Client: The target is bis(5'-nucleosyl)-tetraphosphatase (symmetrical) from Eubacteriales: MNVAEACYDLAERFDADKKRCYLAGLLHDIMKEDLPESQRQMTIDSGMAPDPAEIDTPALWHAVAGAAFVRDKLGITDEEILAGIRFHTIGCAKMTKLEKIVYLGDMISAERSYKDVDKFRKICRDDLDKAMSVALIYNIGDVCKKCGYLPRYTFEAYNYYLKYNKNKESL

The starting minibinder is: MDERLRILREMAQRFLSGEPTRPARAYLRAMFGFFRPGRISHAEARRVLRELRDEFPDDPEAREYAAILARFIDARQ

Predicted complex (target, then binder):
């Protein structure tokens, strides 16, 4: 839906592969409406090294299950597309351009309306790595406010991307 | 064998091999929406069908996509 178009637009702006970014954005939530227990089992069986925090957080299951579905049922073996879906909720360190675009596209798609989303869209259009840092600060803050589990991948991503946010900008 | 899944698999492969034109993107969106229950209504699918027909009337690719999409909309009824 709108996430795929956001990913396409970011790919065009940053000279990334528009078709791969569009497809990854389109498929990122492909498993979200499936039965929660099916999502959980697919996460456990994925072979994608789910963190214990991911296994214990139902809202995170669809990303791992979605990547497994795309790999196993749609036959897509493109490791960047799979990783873009796999990490679109939690991030990771050293993401490729495609992976960053999927993560950020999910946060800035046209239907999003949280406070400061337009400011964040501008940051995304200017600098993908700074945008990752800003996004991770926002999402980690939200996890902490909700007393949620924080995946190891997420805090490693935060530490990795902080160097691209020298002004320490946050939303 | 799930025929819907085979069609989605073939369609994704075709998309990755071609150009991400507006017709191709619209078609892909509509088709994947149909295979996720409650994700796209008949009205939304018919809107995409009209887009393909009205905005790309002379594009052979868009005509092919429209024909396929129309059959799936009809079969879902």
């Amino acid at each position: 839906m709108n996430v795929a178009e956001a990913c396409y637009d970011l790919a065009e702006r940053f000279d990334a592969d528009k078709k791969r970014c569009y497809l990854a954005g389109l498929l990122h939530d492909i498993m979200k409406e499936d039965l929660p227990e099916s999502q959980r089992q697919m996460t456990i069986d994925s072979g994608m090294a789910p963190d214990p925090a991911e296994i214990d957080t139902p809202a995170l299951w669809h990303a791992v299950a979605g990547a497994a579905f795309v790999r196993d049922k749609l036959g897509i073996t493109d490791e960047e597309i799979l990783a873009g879906i796999r990490f679109h909720t939690i991030g990771c360190a050293k993401m490729t351009k495609l992976e960053k675009i999927v993560y950020l596209g999910d946060m800035i798609s046209a239907e999003r309306s949280y406070k400061d989303v337009d400011k964040f869209r501008k940051i995304c259009r200017d600098d993908l790595d700074k945008a990752m840092s800003v996004a991770l600060i926002y999402n980690i803050g939200d996890v902490c406010k909700k007393c949620g589990y924080l995946p190891r991948y997420t805090f490693e991503a935060y530490n990795y991307y902080l160097k691209y946010n020298k002004n320490k900008e946050s939303l | 064998m799930d025929e819907r899944l085979r069609i989605l698999r073939e369609m994704a492969q075709r998309f990755l091999s071609g150009e991400p034109t507006r017709p191709a993107r619209a078609y892909l969106r509509a088709m994947f929406g149909f295979f996720r229950p409650g994700r796209i209504s008949h009205a939304e699918a018919r809107r995409v069908l009209r887009e393909l027909r009205d905005e790309f009337p002379d594009d052979p690719e868009a005509r092919e996509y429209a024909a396929i999409l129309a059959r799936f909309i009809d079969a879902r009824q």

Consultant: None of these binders has been made or tested; all structures and outcomes are predictions.

Client: The first trial is P57R/L69F. Binder Pro57, in a loop, and Leu69, in helix 4, have no steady target contact. Does this affect binding at all?

Consultant: Yes, it is predicted to strengthen it, and this design becomes the incumbent. Neither new residue engages the target. Binder Phe35 gains contact with target Ile30 and Phe69, and binder Pro20 with target Lys18, but the link to these substitutions is unclear.

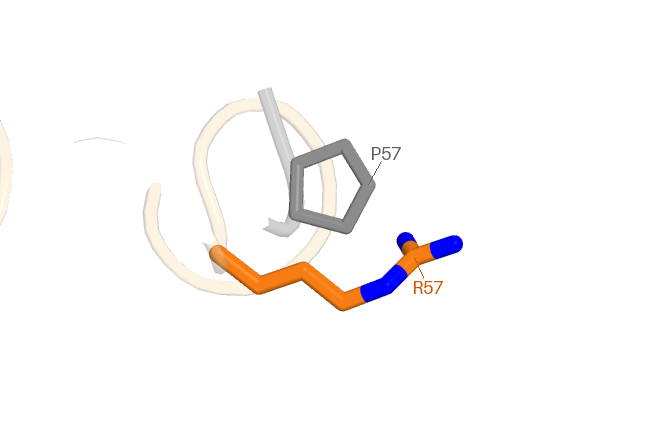
P57R, with the old side chain gray and the new orange; target residues, blue in close-ups, are too distant to appear. Dashes in these pictures mark polar contacts in a single prediction; some don't hold up in repeat predictions, and the text doesn't count them.

Client: Is R9T/R29Y likely to hurt? Binder Arg9, in helix 1, hydrogen-bonds to the target backbone at Asp72 and Lys73 and touches Leu74. Arg29, in helix 2, contacts target Met1, Tyr22 and Leu26 and forms a salt bridge with Glu5.

Consultant: No, predicted binding stays about the same, so the incumbent stands. Thr9 only grazes target Lys73 and Leu74, while Tyr29 meets Asn2 and Leu26. The arginines' polar bonds seem dispensable.

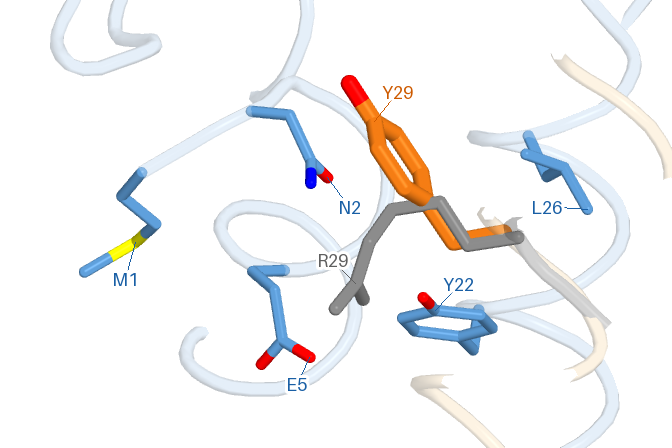
R29Y beside target Met1, Asn2, Glu5, Tyr22 and Leu26.

Client: In R39N/Y65F, binder loop residue Arg39 starts out paired with target Glu33, while Tyr65, in helix 4, has no lasting contact. Beneficial, detrimental or neutral?

Consultant: Neutral, as modelled, and not kept. Neither replacement holds on to the target, suggesting that this salt bridge adds little, as is common for exposed charge pairs.

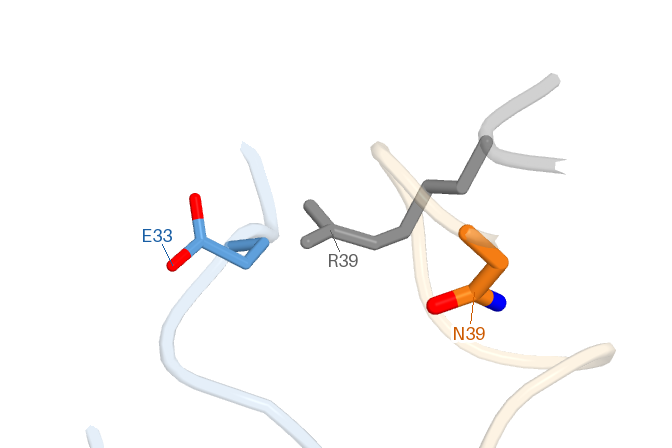
R39N beside target Glu33.

Client: R29A/F32V shortens binder Arg29, the partner of target Glu5, and Phe32, which rests on target Leu26, Leu27, Ile30 and Leu74 from helix 2. Which way does binding move?

Consultant: Neither way in the prediction, so the incumbent stays. Ala29 still touches target Met1 and Leu26, and Val32 retains Leu26 and Leu27. Smaller nonpolar side chains apparently suffice here.

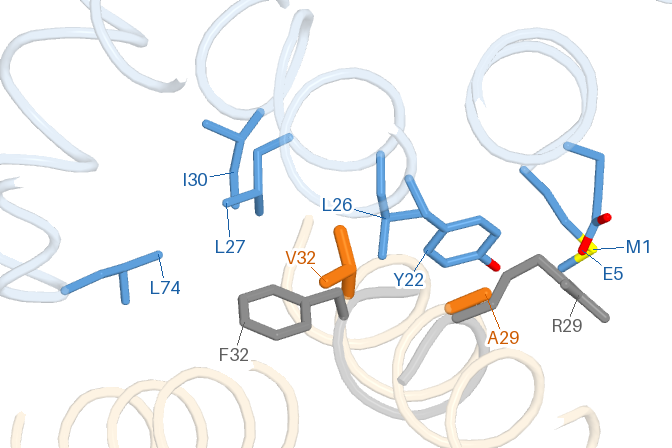
R29A/F32V with target Met1, Glu5, Leu26, Leu27, Ile30 and Leu74.

Client: Does L28F/R36I do anything? In binder helix 2, Leu28 lies against target Tyr22, Leu23 and Leu26, and Arg36 hydrogen-bonds to the backbone of target Ile30.

Consultant: Not really; it is computed as neutral and set aside. Phe28 touches target Leu23 and Leu26, and Ile36 meets Ile30 and Glu33. The new packing may offset the lost hydrogen bond.

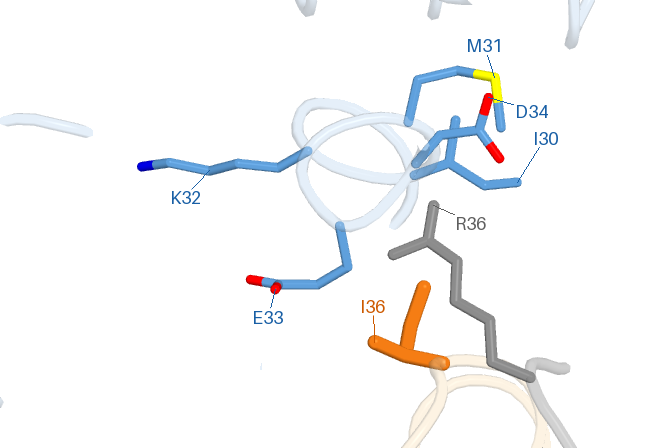
R36I along target Ile30 through Asp34.

Client: Would F15L/L16F harm the interaction? In binder helix 1, Phe15 sits against target Lys19, Tyr22 and Leu23, and Leu16 against Leu23.

Consultant: Yes, predicted binding is far worse, and the pair is dropped. Leu15 keeps only target Tyr22. Phe16 reaches target Arg20, Leu23 and Ile81, with a backbone hydrogen bond to Lys19. Losing the ring at 15 may be costly, or the bulk at 16 may shift the helix; this trial cannot separate them.

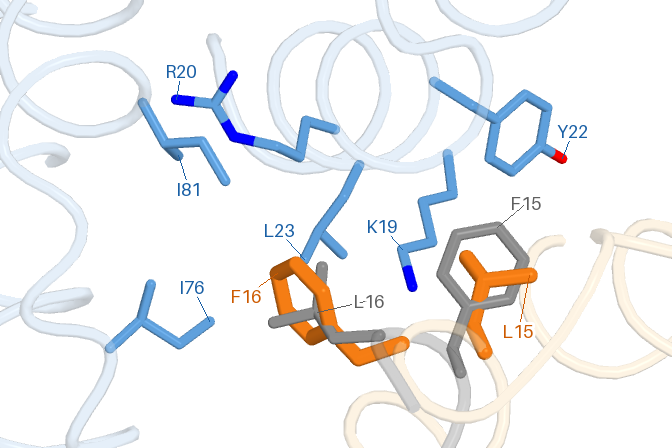
F15L/L16F with target Lys19, Arg20, Tyr22, Leu23 and Ile81.

Client: Choose a label for L5T/F32V. Binder Leu5, in helix 1, touches target Phe69 and Lys73, while Phe32 covers target Leu26, Leu27, Ile30 and Leu74.

Consultant: Beneficial, by prediction, and both substitutions join the incumbent. Thr5 keeps target Phe69, and Val32 keeps Leu26. Binder Gln13 gains hydrogen bonds to the target backbone at Leu74 and Gly75, and binder Met1 meets target Lys73. Smaller side chains may let helix 1 settle differently. F32V is neutral alongside R29A, so the gain could come from Thr5 or from the combination.

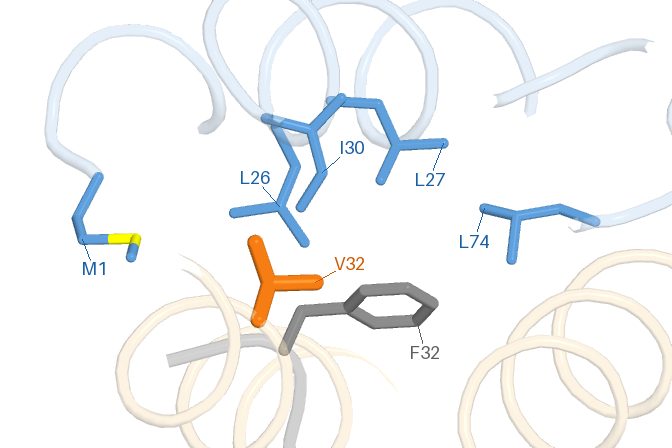
F32V with target Leu26, Leu27, Ile30 and Leu74.

Client: In which direction does L16A/R29N take binding? Binder Leu16 now touches target Leu23 and Ile76, with a backbone hydrogen bond to Lys19. Arg29 still pairs with target Glu5.

Consultant: No shift is expected, and the incumbent remains. Ala16 loses the packing but retains the backbone bond, which needs no particular side chain. Asn29 stays on target Met1 and Leu26. Neither position seems to require bulk.

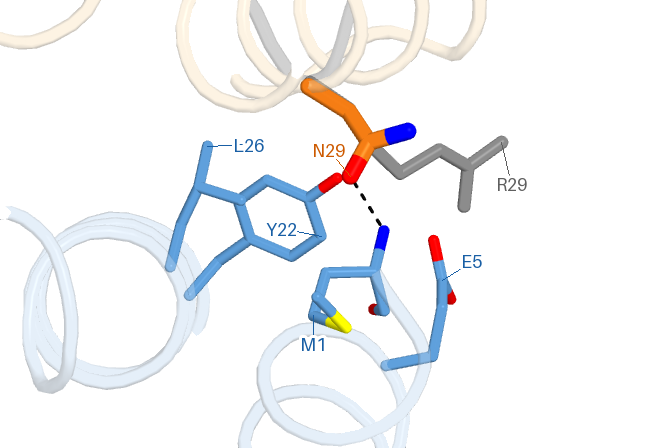
R29N with target Met1, Glu5, Tyr22 and Leu26.

Client: Does F15Y/L28D make a difference? Binder Phe15 contacts target Lys19, Tyr22 and Leu23, and Leu28 contacts target Leu26.

Consultant: Yes, it weakens modelled binding and is discarded. Tyr15 keeps target Tyr22 and Leu23 but loses Lys19, and Asp28 scarcely reaches Leu26. A charge facing that hydrophobic surface is a plausible cause, although the added hydroxyl may contribute.

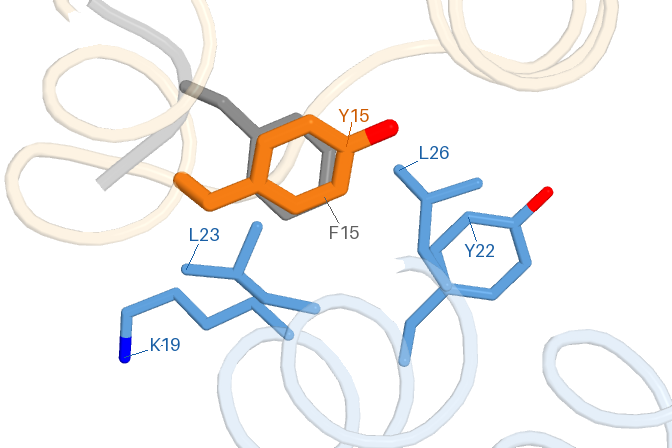
F15Y with target Lys19, Tyr22, Leu23 and Leu26.

Client: Is L16I/R29D likely to do damage? It replaces binder Leu16, on target Leu23 and Ile76, and reverses the charge of Arg29, opposite target Glu5.

Consultant: No, the predicted interaction is much the same, so nothing carries forward. Ile16 preserves leucine's contacts. Asp29 touches target Met1 and Leu26 and hydrogen-bonds to that methionine's backbone. Again, the Glu5 salt bridge looks optional.

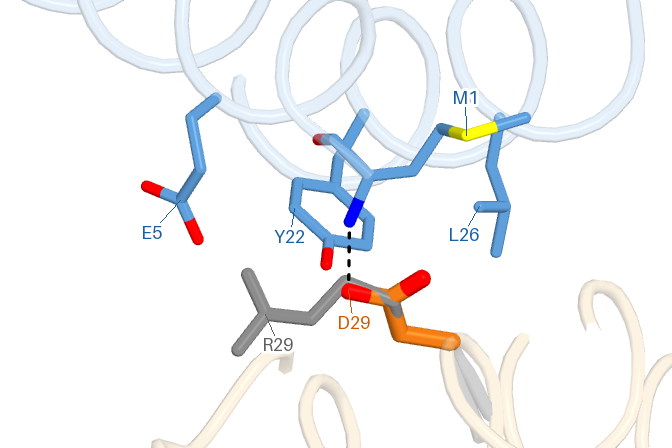
R29D with target Met1, Glu5, Tyr22 and Leu26.

Client: How would you classify R9N/Q13E? In binder helix 1, Arg9 leans on target Leu74, and Gln13 bonds to the backbone of target Leu74 and Gly75.

Consultant: Detrimental in the prediction, and not adopted. Asn9 touches target Leu74 and bonds to its backbone, but Glu13 loses steady contact. Glutamine can donate hydrogen bonds to backbone carbonyls and glutamate cannot, which may explain the decline.

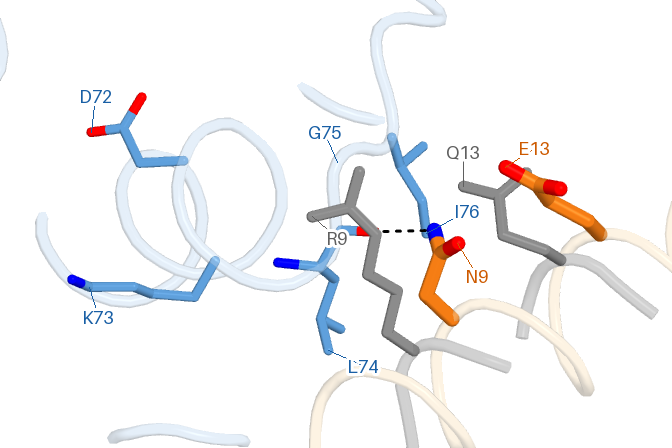
R9N/Q13E along target Asp72 through Ile76.

Client: Does binding go up or down with R29A/P37Q? Binder Arg29 contacts target Met1, Glu5 and Leu26, while loop residue Pro37 just brushes target Glu33.

Consultant: Computed binding stays level, leaving the incumbent in place. Ala29 keeps target Met1 and Leu26, and Gln37 also only brushes Glu33. Position 37 is probably too peripheral to matter much.

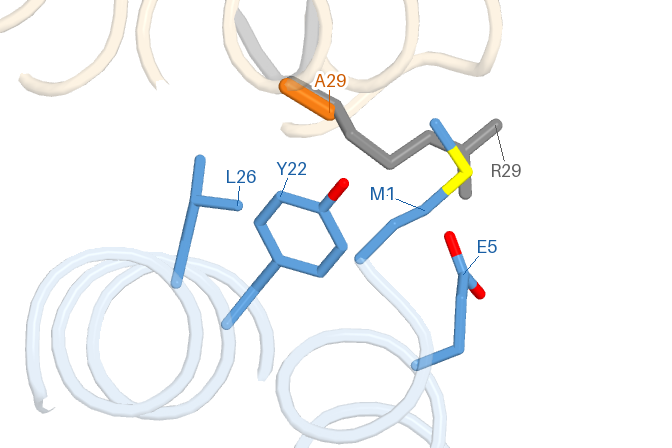
R29A with target Met1, Glu5, Tyr22 and Leu26.

Client: Has P20N/F35L any effect? Binder Pro20, in a loop, nestles against target Tyr8 and Lys19. Phe35, in helix 2, lies on target Ile30 and Phe69.

Consultant: Yes, binding is predicted to weaken, so both are left out. Asn20 keeps target Lys19 and trades packing on Tyr8 for a hydrogen bond. Leu35 retains the same partners, but binder Phe15 loses target Tyr22. A looser loop or a smaller surface at 35 could be responsible.

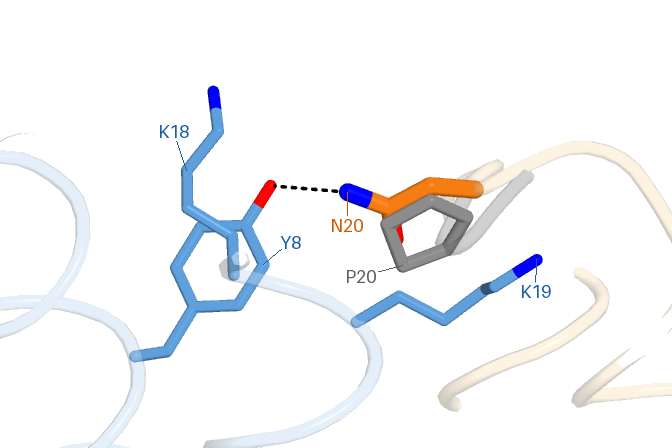
P20N with target Tyr8, Lys18 and Lys19.

Client: Might R9Y/R36E hurt? Binder Arg9 touches target Leu74. Arg36 now forms salt bridges with target Asp29 and Glu33 and rests on Ile30.

Consultant: Yes, it is expected to hurt, and the incumbent holds. Tyr9 stays on target Leu74, while Glu36 keeps only Ile30. Repulsion from the two target acids is a likely reason, though binder Gln13 also loses its bond to target Gly75.

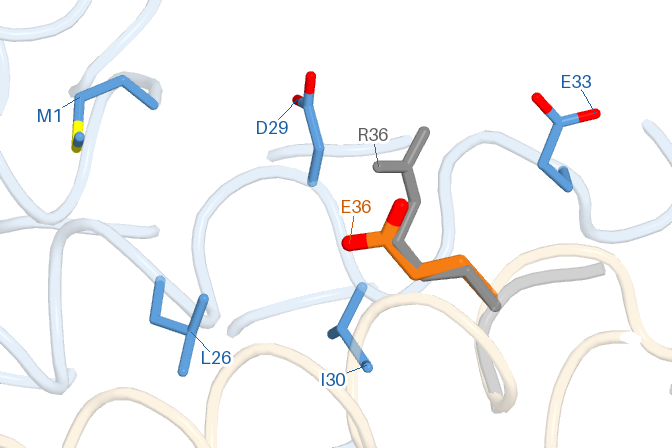
R36E with target Asp29, Ile30 and Glu33.

Client: R29A/P60E changes binder Arg29, salt-bridged to target Glu5, and Pro60, in helix 4 with no stable target contact. Which label fits?

Consultant: Neutral, according to the prediction, and not retained. Ala29 touches only target Leu26, and Glu60 gains no partner. Neither original side chain seems important to the interface.

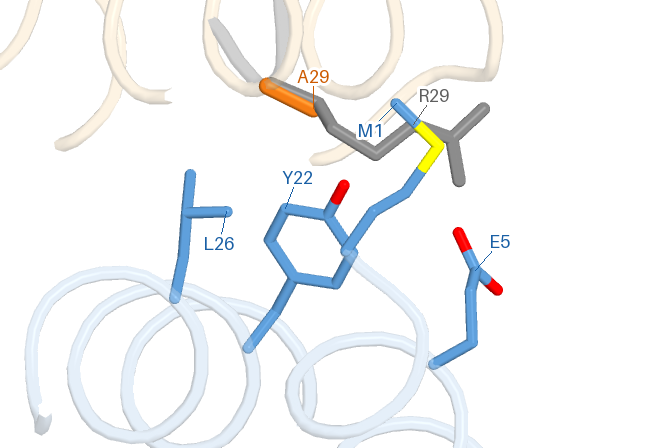
R29A near target Met1, Glu5, Tyr22 and Leu26.

Client: Give the direction for A12F/F15E. Binder Ala12, in helix 1, hardly reaches target Ile76, while Phe15 sits on target Lys19, Tyr22 and Leu23.

Consultant: Sharply downward in predicted binding, so it is rejected. Phe12 spreads across target Leu23, Leu26, Leu27, Leu74 and Ile76, but Glu15 merely skims Lys19, and binder Leu16 loses its packing. Swapping an aromatic anchor for a charge probably costs a great deal, and Phe12 may also wedge the surfaces apart.

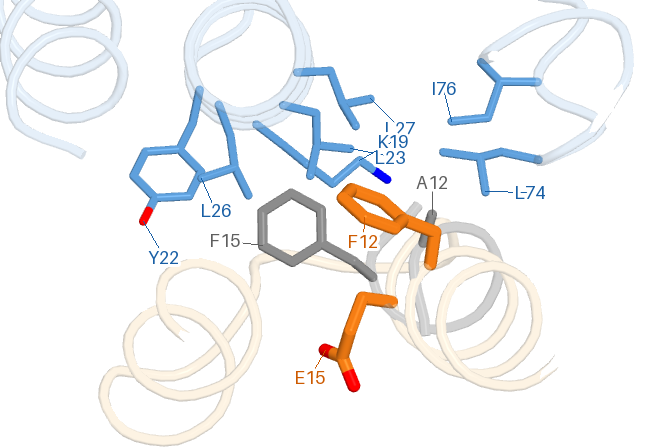
A12F/F15E with target Lys19, Tyr22, Leu23, Leu26, Leu27, Leu74 and Ile76.

Client: Which design comes out best?

Consultant: The one carrying L5T/F32V/P57R/L69F. It is predicted to bind far better than the start, with a confidently modelled interface: MDERTRILREMAQRFLSGEPTRPARAYLRAMVGFFRPGRISHAEARRVLRELRDEFRDDPEAREYAAIFARFIDARQ

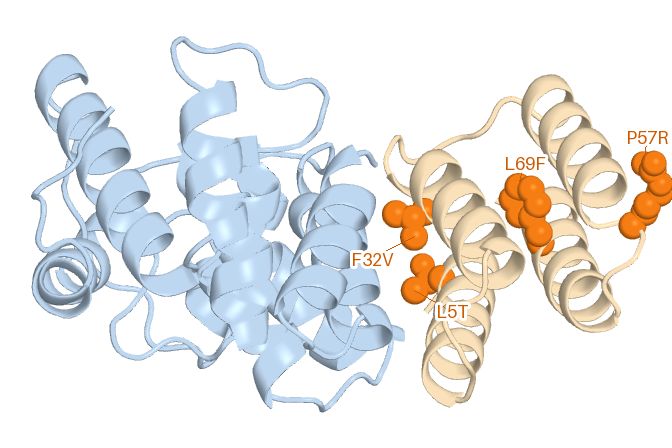
The final complex, with the target pale blue, the binder pale orange and the substituted side chains as orange spheres.

Client: What does this target want from a binder?

Consultant: The predictions favor a hydrophobic center with selected polar contacts around it, though paired substitutions make each position's role an inference. On the binder, that means phenylalanine at 15 against target Lys19, Tyr22 and Leu23, and a nonpolar residue at 28 against target Leu26. Binder Pro20 and Phe35 appear worth keeping, for target Tyr8 and for Ile30 and Phe69 respectively. Binder Gln13 suits the target backbone at Leu74 and Gly75, and Arg36 complements target Asp29 and Glu33, although isoleucine there is tolerated in an earlier incumbent. Binder Arg25 contacts target Tyr8 and Tyr22 but is never varied.

The smaller Thr5 and Val32 are favored together, and Arg57 with Phe69 helps for reasons the contacts leave unexplained. Binder position 29 accepts varied chemistry, and 16 accepts alanine or isoleucine. The predictions argue against replacing Phe15, against acids at 13, 15, 28 or 36, and against counting on extra bulk at 12 or 16 to make up for a lost anchor.